# Fitting a Minibinder to a YceI Family Protein

Picture a phenylalanine in a loop, its aromatic ring part of a site that mixes leucines and valines with charged side chains. That site belongs to our target, a YceI family protein from a Flavobacteriaceae bacterium.

Here is the target: MLNNIQFHKNIALLLILGHGFVASAQTKTYKVDVEKSQIEFKVKHLGVLNVEGSFKGFEGSLIFSGKKLFKINSIIKAESIDTNDEKRDETLRDSVYFNVIQFPDISFNSSSIEYSEGSNSIKGILKIKNVERTIDIPFQLVLRNSGTHALIAETIVVRKEFGLDFGAMDALVGNKVKVRLEIVYSTN

And here is our starting minibinder, 66 residues long: MLEKAVEAIEEFAELMEKRSGPLADFYNIQQKPPVDNPDENLDEDLDDDDIEQIKAFIEFFEKVKQ

This is the structural model for those sequences.
């Protein structure tokens, strides 16, 4: 009878436990391709007129577990706002609105990602200026005809929840900002 | 509702071209559409939130006319 059987059982158990916590899940990190991606928004002015714009400067990463998005983090440069009107963009950057000198970054960090029948959603914290809000972003992952991978999403941001208002002139601008995301991502 | 909103926008634009000051400056910088005809930017698919925004604009404009 081998006197060392119990000792070898303890070593084998330790090795199994060690391998167990190492073999959880494979993840892959992808970077946002800012030049192929778009962050677009639309808001009503004067009750019925659509004003469209975009943020041109941003970066982010997407972490996948298998084929499922597990985490997304992004930073948007508030100064990169572009509504195709230079004077409007200067006003939006100014201290009365985005105040880009004090608050250069708009950030989003996911908390959880839900995959359900007919609908996928990212829950996360959106920070604009000094205000954080939890938002839900319905999304789709697509493979384009060009062979590139993209995340497509549309959501609504309520600007006054972030203190983005125009004071006495606030009634001239819609409170709900419709946001459309086209996020192209690649390895490396 | 849509017809009243278009009329209010046209009347507001005429008023802002005759005025000076913070409201006219805000309109010429922030609100003035990029085209001569506001109908070109008009969103004809209105939901309940769009209707509430129209009501808010009309109420604001009624105060400005005073």
């Amino acid at each position: 009878m081998l006197n060392n059987i119990q000792f070898h059982k303890n070593i084998a158990l330790l090795l199994i436990l060690g391998h167990g916590f190492v073999a959880s899940a494979q993840t892959k990190t992808y970077k946002v391709d800012v030049e192929k991606s778009q962050i677009e928004f639309k808001v009503k002015h004067l009750g019925v007129l659509n004003v469209e714009g975009s943020f041109k400067g941003f970066e982010g990463s997407l972490i996948f577990s298998g084929k499922k998005l597990f985490k997304i983090n992004s930073i948007i440069k508030a100064e990169s706002i572009d509504t195709n009107d230079e004077k409007r963009d200067e006003t939006l950057r100014d201290s009365v609105y985005f105040n880009v000198i004090q608050f250069p970054d708009i950030s989003f960090n996911s908390s959880s990602i839900e995959y359900s029948e007919g609908s996928n959603s990212i829950k996360g914290i959106l920070k604009i200026k000094n205000v954080e809000r939890t938002i839900d972003i319905p999304f789709q992952l697509v493979l384009r005809n060009s062979g590139t991978h993209a995340l497509i999403a549309e959501t609504i941001v309520v600007r006054k929840e972030f203190g983005l208002d125009f004071g006495a002139m606030d009634a001239l601008v819609g409170n709900k900002v419709k946001v459309r995301l086209e996020i192209v991502y690649s390895t490396n | 509702m849509l017809e009243k909103a278009v009329e209010a926008i046209e009347e507001f634009a005429e008023l802002m071209e005759k005025r000076s000051g913070p409201l006219a400056d805000f309109y010429n910088i922030q609100q003035k559409p990029p085209v001569d005809n506001p109908d070109e930017n008009l969103d004809e698919d209105l939901d309940d939130d769009d209707i509430e925004q129209i009501k808010a604009f009309i109420e604001f404009f009624e105060k400005v006319k005073q």

Every structure and binding outcome here is computed from a predicted interface, and none is measured. At each step we alter the best binder so far, which we call the working design, and compare the result with it.

## 1. Gln30→Phe

We begin with Gln30→Phe, in the binder's second helix, and the predicted effect on binding is neutral. An aromatic ring replaces a polar amide, but neither version can be placed reliably on the target, so we keep the starting design.

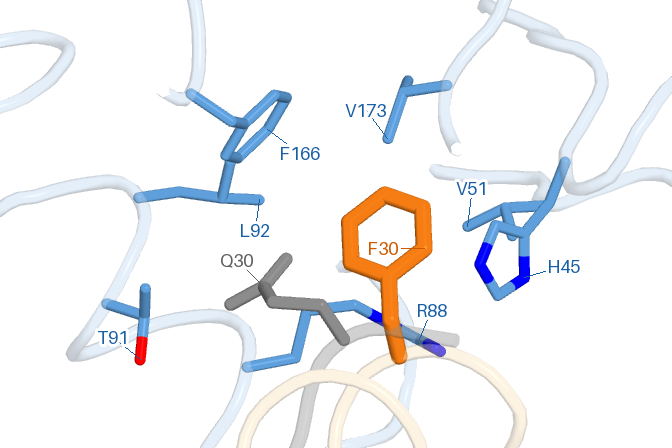
Gln30→Phe is shown with target Arg88, Leu92 and Phe166, with the old side chain gray, the new one orange and target residues blue. Dashes in these pictures mark polar contacts in a single prediction; the description keeps to bonds found in a majority of the models.

## 2. Asp43→Glu + Phe57→Tyr

On this prediction, Asp43→Glu + Phe57→Tyr would weaken binding. One change lengthens an acid in a binder loop, and the other adds a hydroxyl in the third helix. With the binder's placement still uncertain, contacts cannot tell us why.

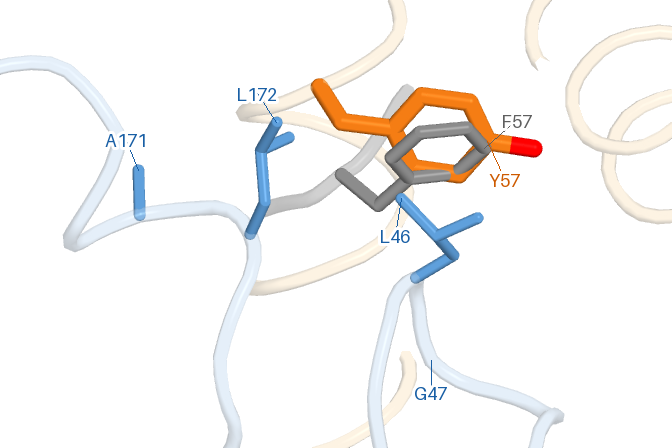
Phe57→Tyr is shown with target Leu46, Gly47, Ala171 and Leu172.

## 3. Phe26→Val + Asp50→Ile

The Phe26→Val + Asp50→Ile variant is predicted to bind less tightly than the working design. The second helix loses a ring and the third a charge. Again we have no trustworthy complex to interpret, and we keep neither change.

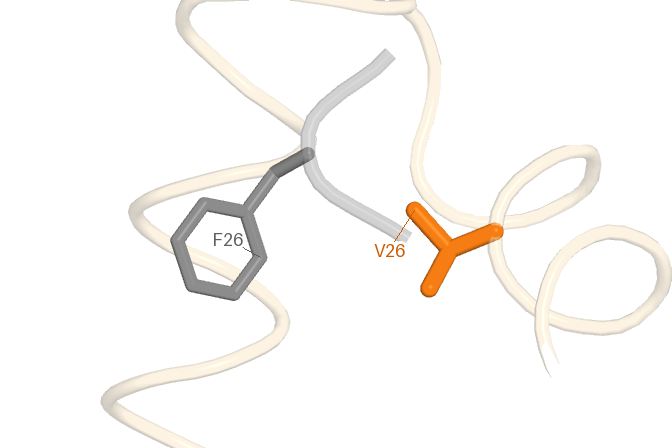
Phe26→Val is shown with the old binder laid onto the new pose and no target residue close enough to draw.

## 4. Gln30→Phe + Pro34→Ala

Relative to the working design, Gln30→Phe + Pro34→Ala makes the predicted interaction far stronger. Now we have a credible complex. Binder Phe30 nestles against target Arg88, Thr91, Leu92 and Phe166, and its backbone hydrogen-bonds to Arg88. Further along the second helix, Ala34 meets target Leu49.

Remember that Phe30 alone made no clear difference, so the alanine matters, at least in its company. Perhaps removing proline lets the helix settle and seat the ring. We cannot say whether alanine alone would suffice, and both changes go forward.

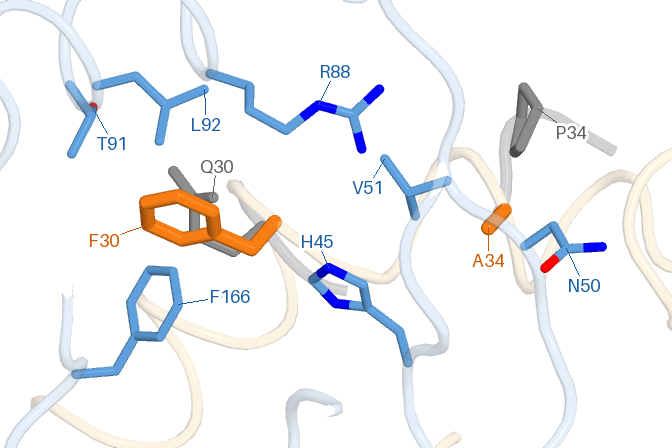
Gln30→Phe + Pro34→Ala is shown with target Arg88, Thr91, Leu92 and Phe166.

## 5. Ile29→Gln + Phe60→Leu

Put simply, Ile29→Gln + Phe60→Leu is expected to loosen the binder's hold. In the second helix, position 29 trades contact with target Lys87 and Arg88 for a hydrogen bond to Thr91. In the third, the smaller Leu60 keeps target Leu172 but loses Ala171. Binder Ala5 also leaves target Val48. Lost nonpolar contact may outweigh the new bond, though we cannot blame either change alone.

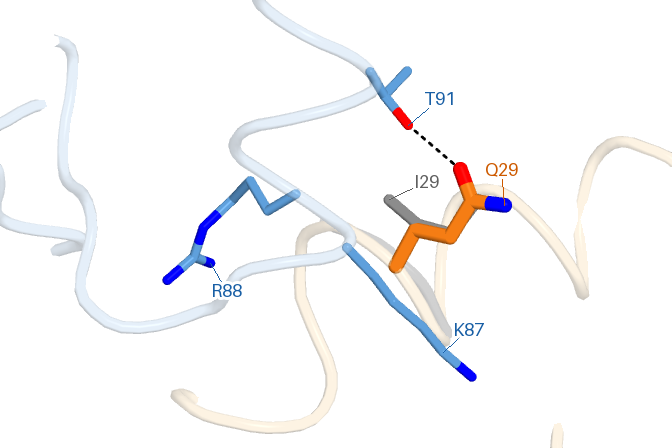
Ile29→Gln is shown with target Lys87, Arg88 and Thr91.

## 6. Ala56→Leu + Phe57→Thr

For Ala56→Leu + Phe57→Thr, both in the third helix, the computed verdict on binding is unfavorable. Position 56 only grazes target Ala171 either way. Thr57 keeps target Leu46 and hydrogen-bonds to Ala171's backbone, but loses Leu172. Binder Phe61 gains target Leu46, while Ala5 loses target Val48. The missing ring between the target's leucines is a plausible cost, and we drop the pair.

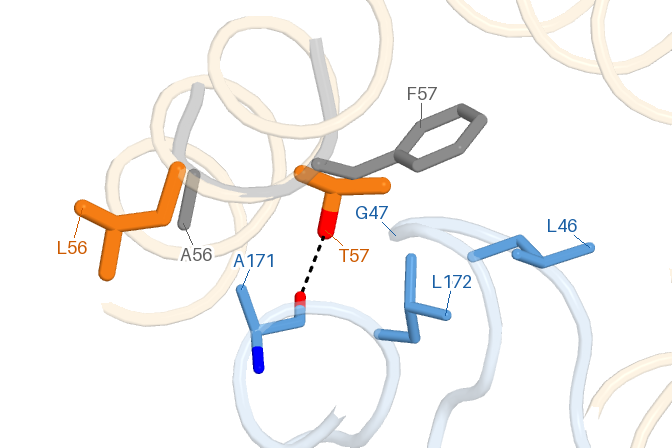
Ala56→Leu + Phe57→Thr is shown with target Leu46, Ala171 and Leu172.

## 7. Pro38→Ile

By this prediction, Pro38→Ile would strengthen binding. The proline, in a binder loop, has no lasting contact with the target, whereas isoleucine reaches target Leu49 as binder Leu42 lets go of it. A branched hydrocarbon may cover that leucine better, or the loop may benefit from losing proline. Ile38 joins the working design.

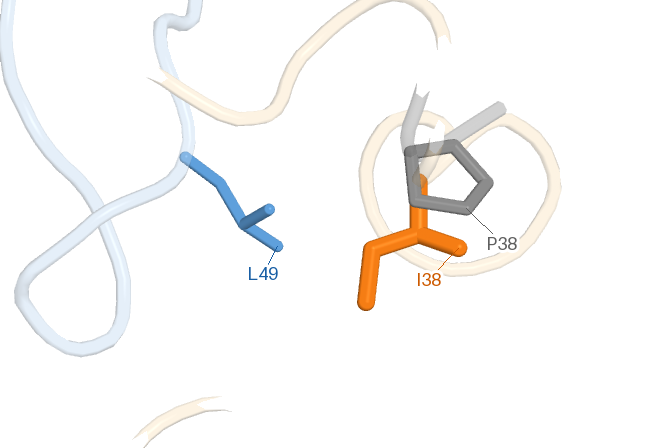
Pro38→Ile is shown with target Leu49.

## 8. Phe26→Met + Phe57→His

The modelled complex with Phe26→Met + Phe57→His holds together far less tightly than the working design's. Binder Met26 retains target Phe166 and Met169 but exchanges Leu172 and Val173 for Gly167 and Ala168. His57 retains target Leu46 and Leu172, adding Gly47 and a hydrogen bond to Ala171's backbone.

Elsewhere, binder Gln31 and Phe61 gain contacts while Asp49 and Gln53 lose some. These nonpolar patches may prefer phenylalanine to a flexible chain or a polar ring, but the two effects are entangled.

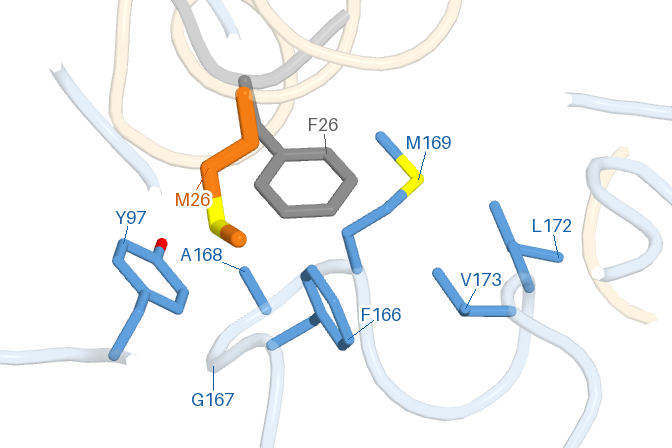
Phe26→Met is shown with target Phe166, Met169, Leu172 and Val173.

## 9. Glu7→Arg + Gln53→Ser

Against the working design, Glu7→Arg + Gln53→Ser leaves the predicted interaction about as strong. Position 7, in the first helix, makes no sustained contact with either charge. In the third helix, Gln53 rests against target Gly47 and Gly174 and hydrogen-bonds to Ala171's backbone, while the shorter serine merely brushes the glycines. Neither change is kept.

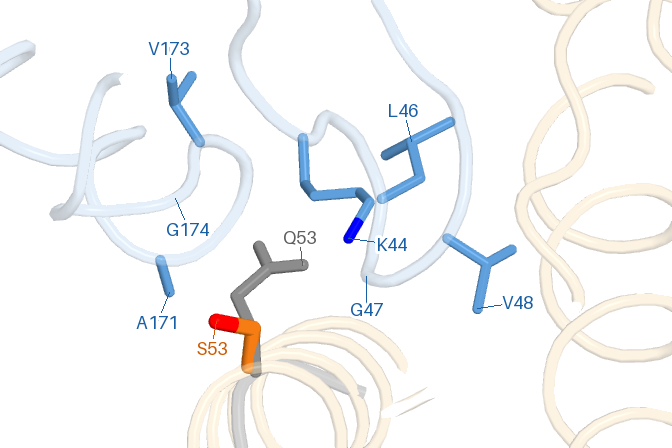
Gln53→Ser is shown with target Gly47, Ala171 and Gly174.

## 10. Gln31→Tyr

In plain terms, Gln31→Tyr is predicted to make the binder stick far less tightly. From the second helix, Gln31 lies against target His45, Leu46 and Leu172, hydrogen-bonding to His45 and to Leu172's backbone. Tyrosine keeps most of this and adds Val173, but loses the bond to His45.

Binder Phe12 also loses target Leu46 and Leu172, and Ala5 loses target Val48. New contacts from binder Asp45, Asp50 and Gln53 do not compensate. The bulky ring probably disturbs a spot where the slimmer amide fits.

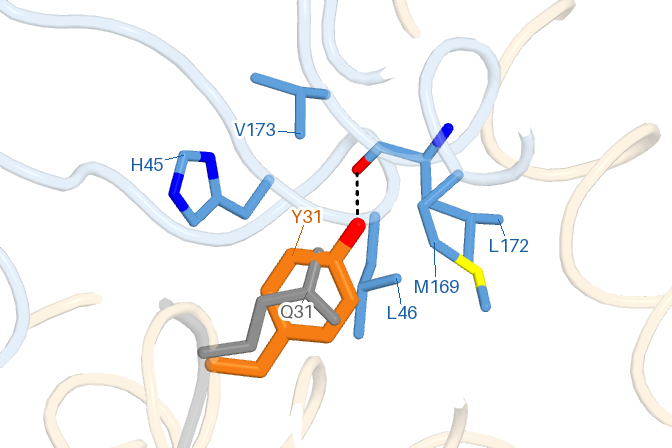
Gln31→Tyr is shown with target His45, Leu46, Leu172 and Val173.

## 11. Gln53→Ser

Now Gln53→Ser is evaluated alone, and the computed call is neutral. Serine again gives up the hydrogen bond to target Ala171 and only skims the glycines, so that bond appears dispensable. We stay with glutamine.

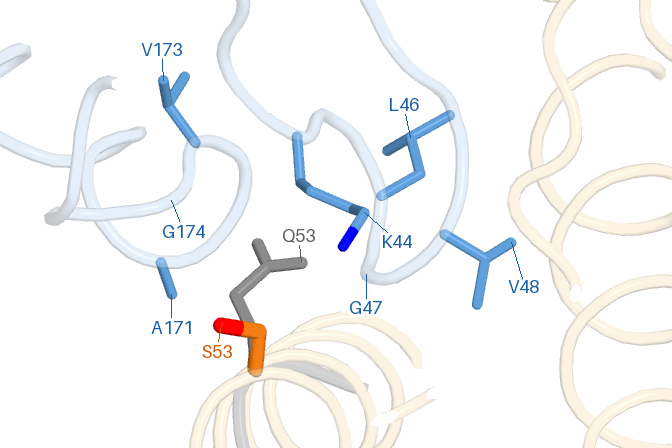
Gln53→Ser is shown with target Gly47, Ala171, Val173 and Gly174.

## 12. Asp43→Ser

As predicted here, Asp43→Ser would leave binding much the same. This loop position loses its salt bridge to target Lys44 and its hydrogen bond to Asn50, but keeps its backbone pairing with Val48. That pairing, or binder Asp50 settling against Lys44, may cushion the loss.

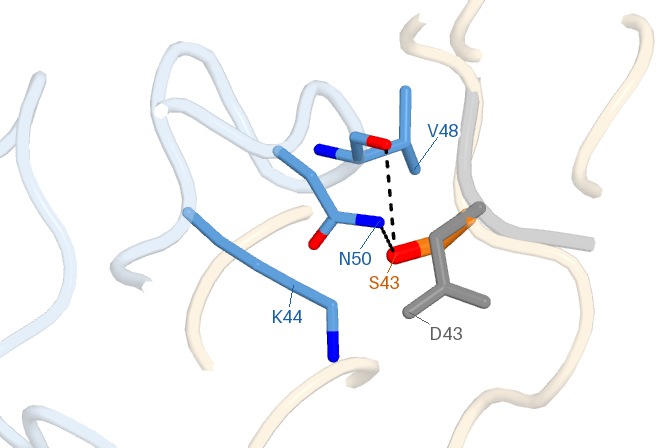
Asp43→Ser is shown with target Lys44, Val48 and Asn50.

## 13. Leu42→Val

The Leu42→Val variant is modelled to bind about as tightly as the working design. Both side chains lean on target Val48 from the binder's loop, so a smaller hydrocarbon seems sufficient, though it offers no reason to switch.

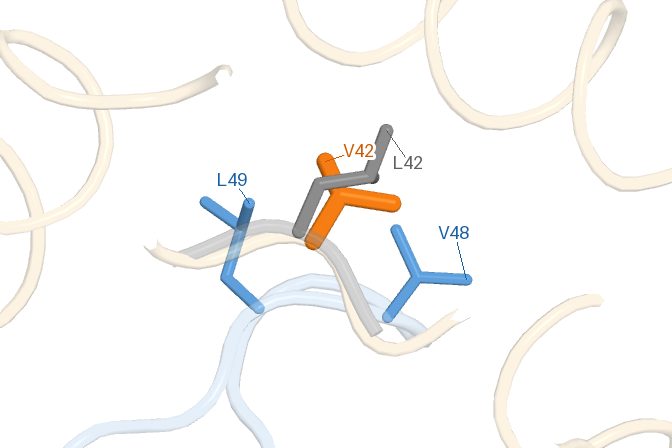
Leu42→Val is shown with target Val48 and Leu49.

## 14. Ile9→Leu + Ile29→Gln

Compared with the working design, Ile9→Leu + Ile29→Gln weakens the predicted interaction. In the first helix, Leu9 preserves contact with target Leu46 and Leu49. Gln29, however, only grazes target Asp85, Arg88 and Thr91, where isoleucine sits snugly against Lys87, Arg88 and Thr91.

Binder Asp47 gains a salt bridge to target Lys178, and Ala5 loses target Val48. Both pairs containing Gln29 fare worse, which casts suspicion on it without isolating it.

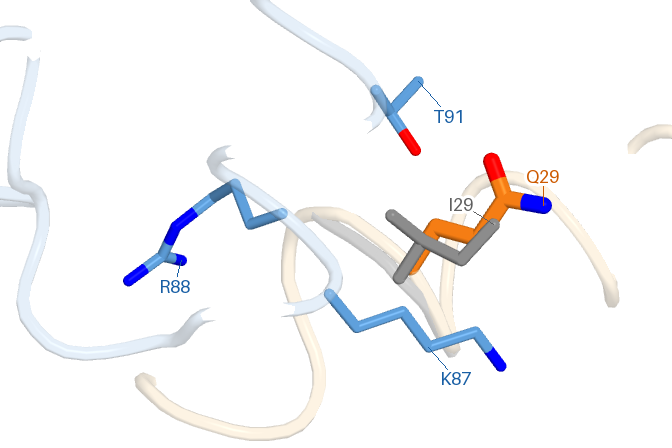
Ile29→Gln is shown with target Lys87, Arg88 and Thr91.

## 15. Leu42→Met

Simply put, Leu42→Met is expected to leave the binder sticking much as before. Methionine makes only glancing contact with target Val48 and Leu49, again suggesting a tolerant loop position. Leucine stays.

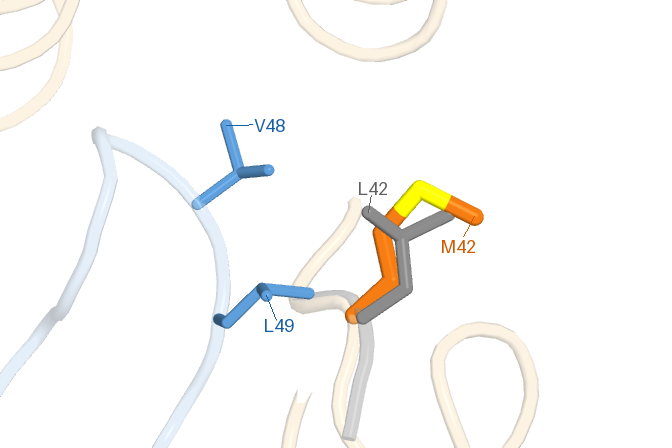
Leu42→Met is shown with target Val48 and Leu49.

## 16. Asn41→Ser

For Asn41→Ser, the binding prediction comes out neutral. Either loop residue forms a backbone-to-backbone hydrogen bond with target Asn50, which may be why the side chain matters little. Serine adds contact with target Leu49, and binder Leu46 and Asp50 settle against target Val48 and Lys44, without evident benefit.

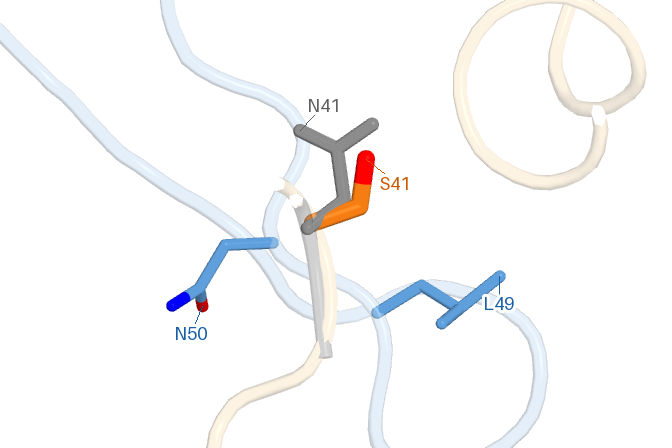
Asn41→Ser is shown with target Leu49 and Asn50.

## 17. Asp49→Glu

On this prediction, Asp49→Glu would make no real difference to binding. Both acids reach from the third helix to form a salt bridge with target Lys176, so the extra length seems unimportant. Binder Asp50 again settles against target Lys44, and the working design stands.

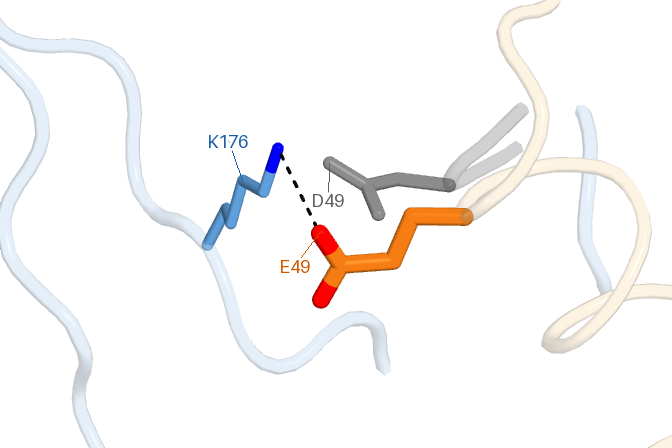
Asp49→Glu is shown with target Lys176.

## What this target wants from a binder

Our best design carries Gln30→Phe + Pro34→Ala + Pro38→Ile and is predicted to bind far better than the start, through a confidently modelled interface.

Here is its sequence: MLEKAVEAIEEFAELMEKRSGPLADFYNIFQKPAVDNIDENLDEDLDDDDIEQIKAFIEFFEKVKQ

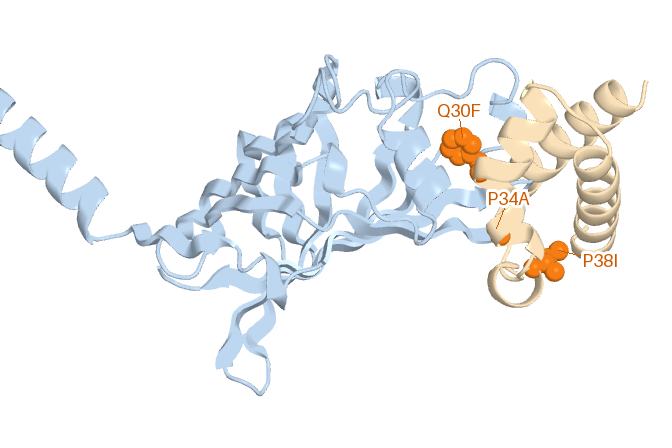
The final complex shows the target in pale blue and the binder in pale orange, with side chains that differ from the start as orange spheres.

The predictions favor broad nonpolar coverage. Binder Phe26 and Phe30 meet target Phe166, our opening ring, while binder Phe12 and Phe57 span target Leu46 and Leu172, with Phe60 also on Leu172. Binder Ala34 and Ile38, both replacing prolines, cover target Leu49, and Ile29 lies against target Lys87, Arg88 and Thr91.

Among polar residues, they most clearly favor keeping binder Gln31, hydrogen-bonded to target His45. The binder loop pairs its backbone with target Val48 and Asn50, tolerating serine at 41 or 43 and other nonpolar residues at 42. Binder position 49 accepts either acid, and 53 accepts serine.

The predictions argue against tyrosine at binder position 31 and proline at 34 or 38. More tentatively, because those changes come only in pairs, they discourage a polar residue at 29 and replacing the phenylalanines at 26, 57 and 60.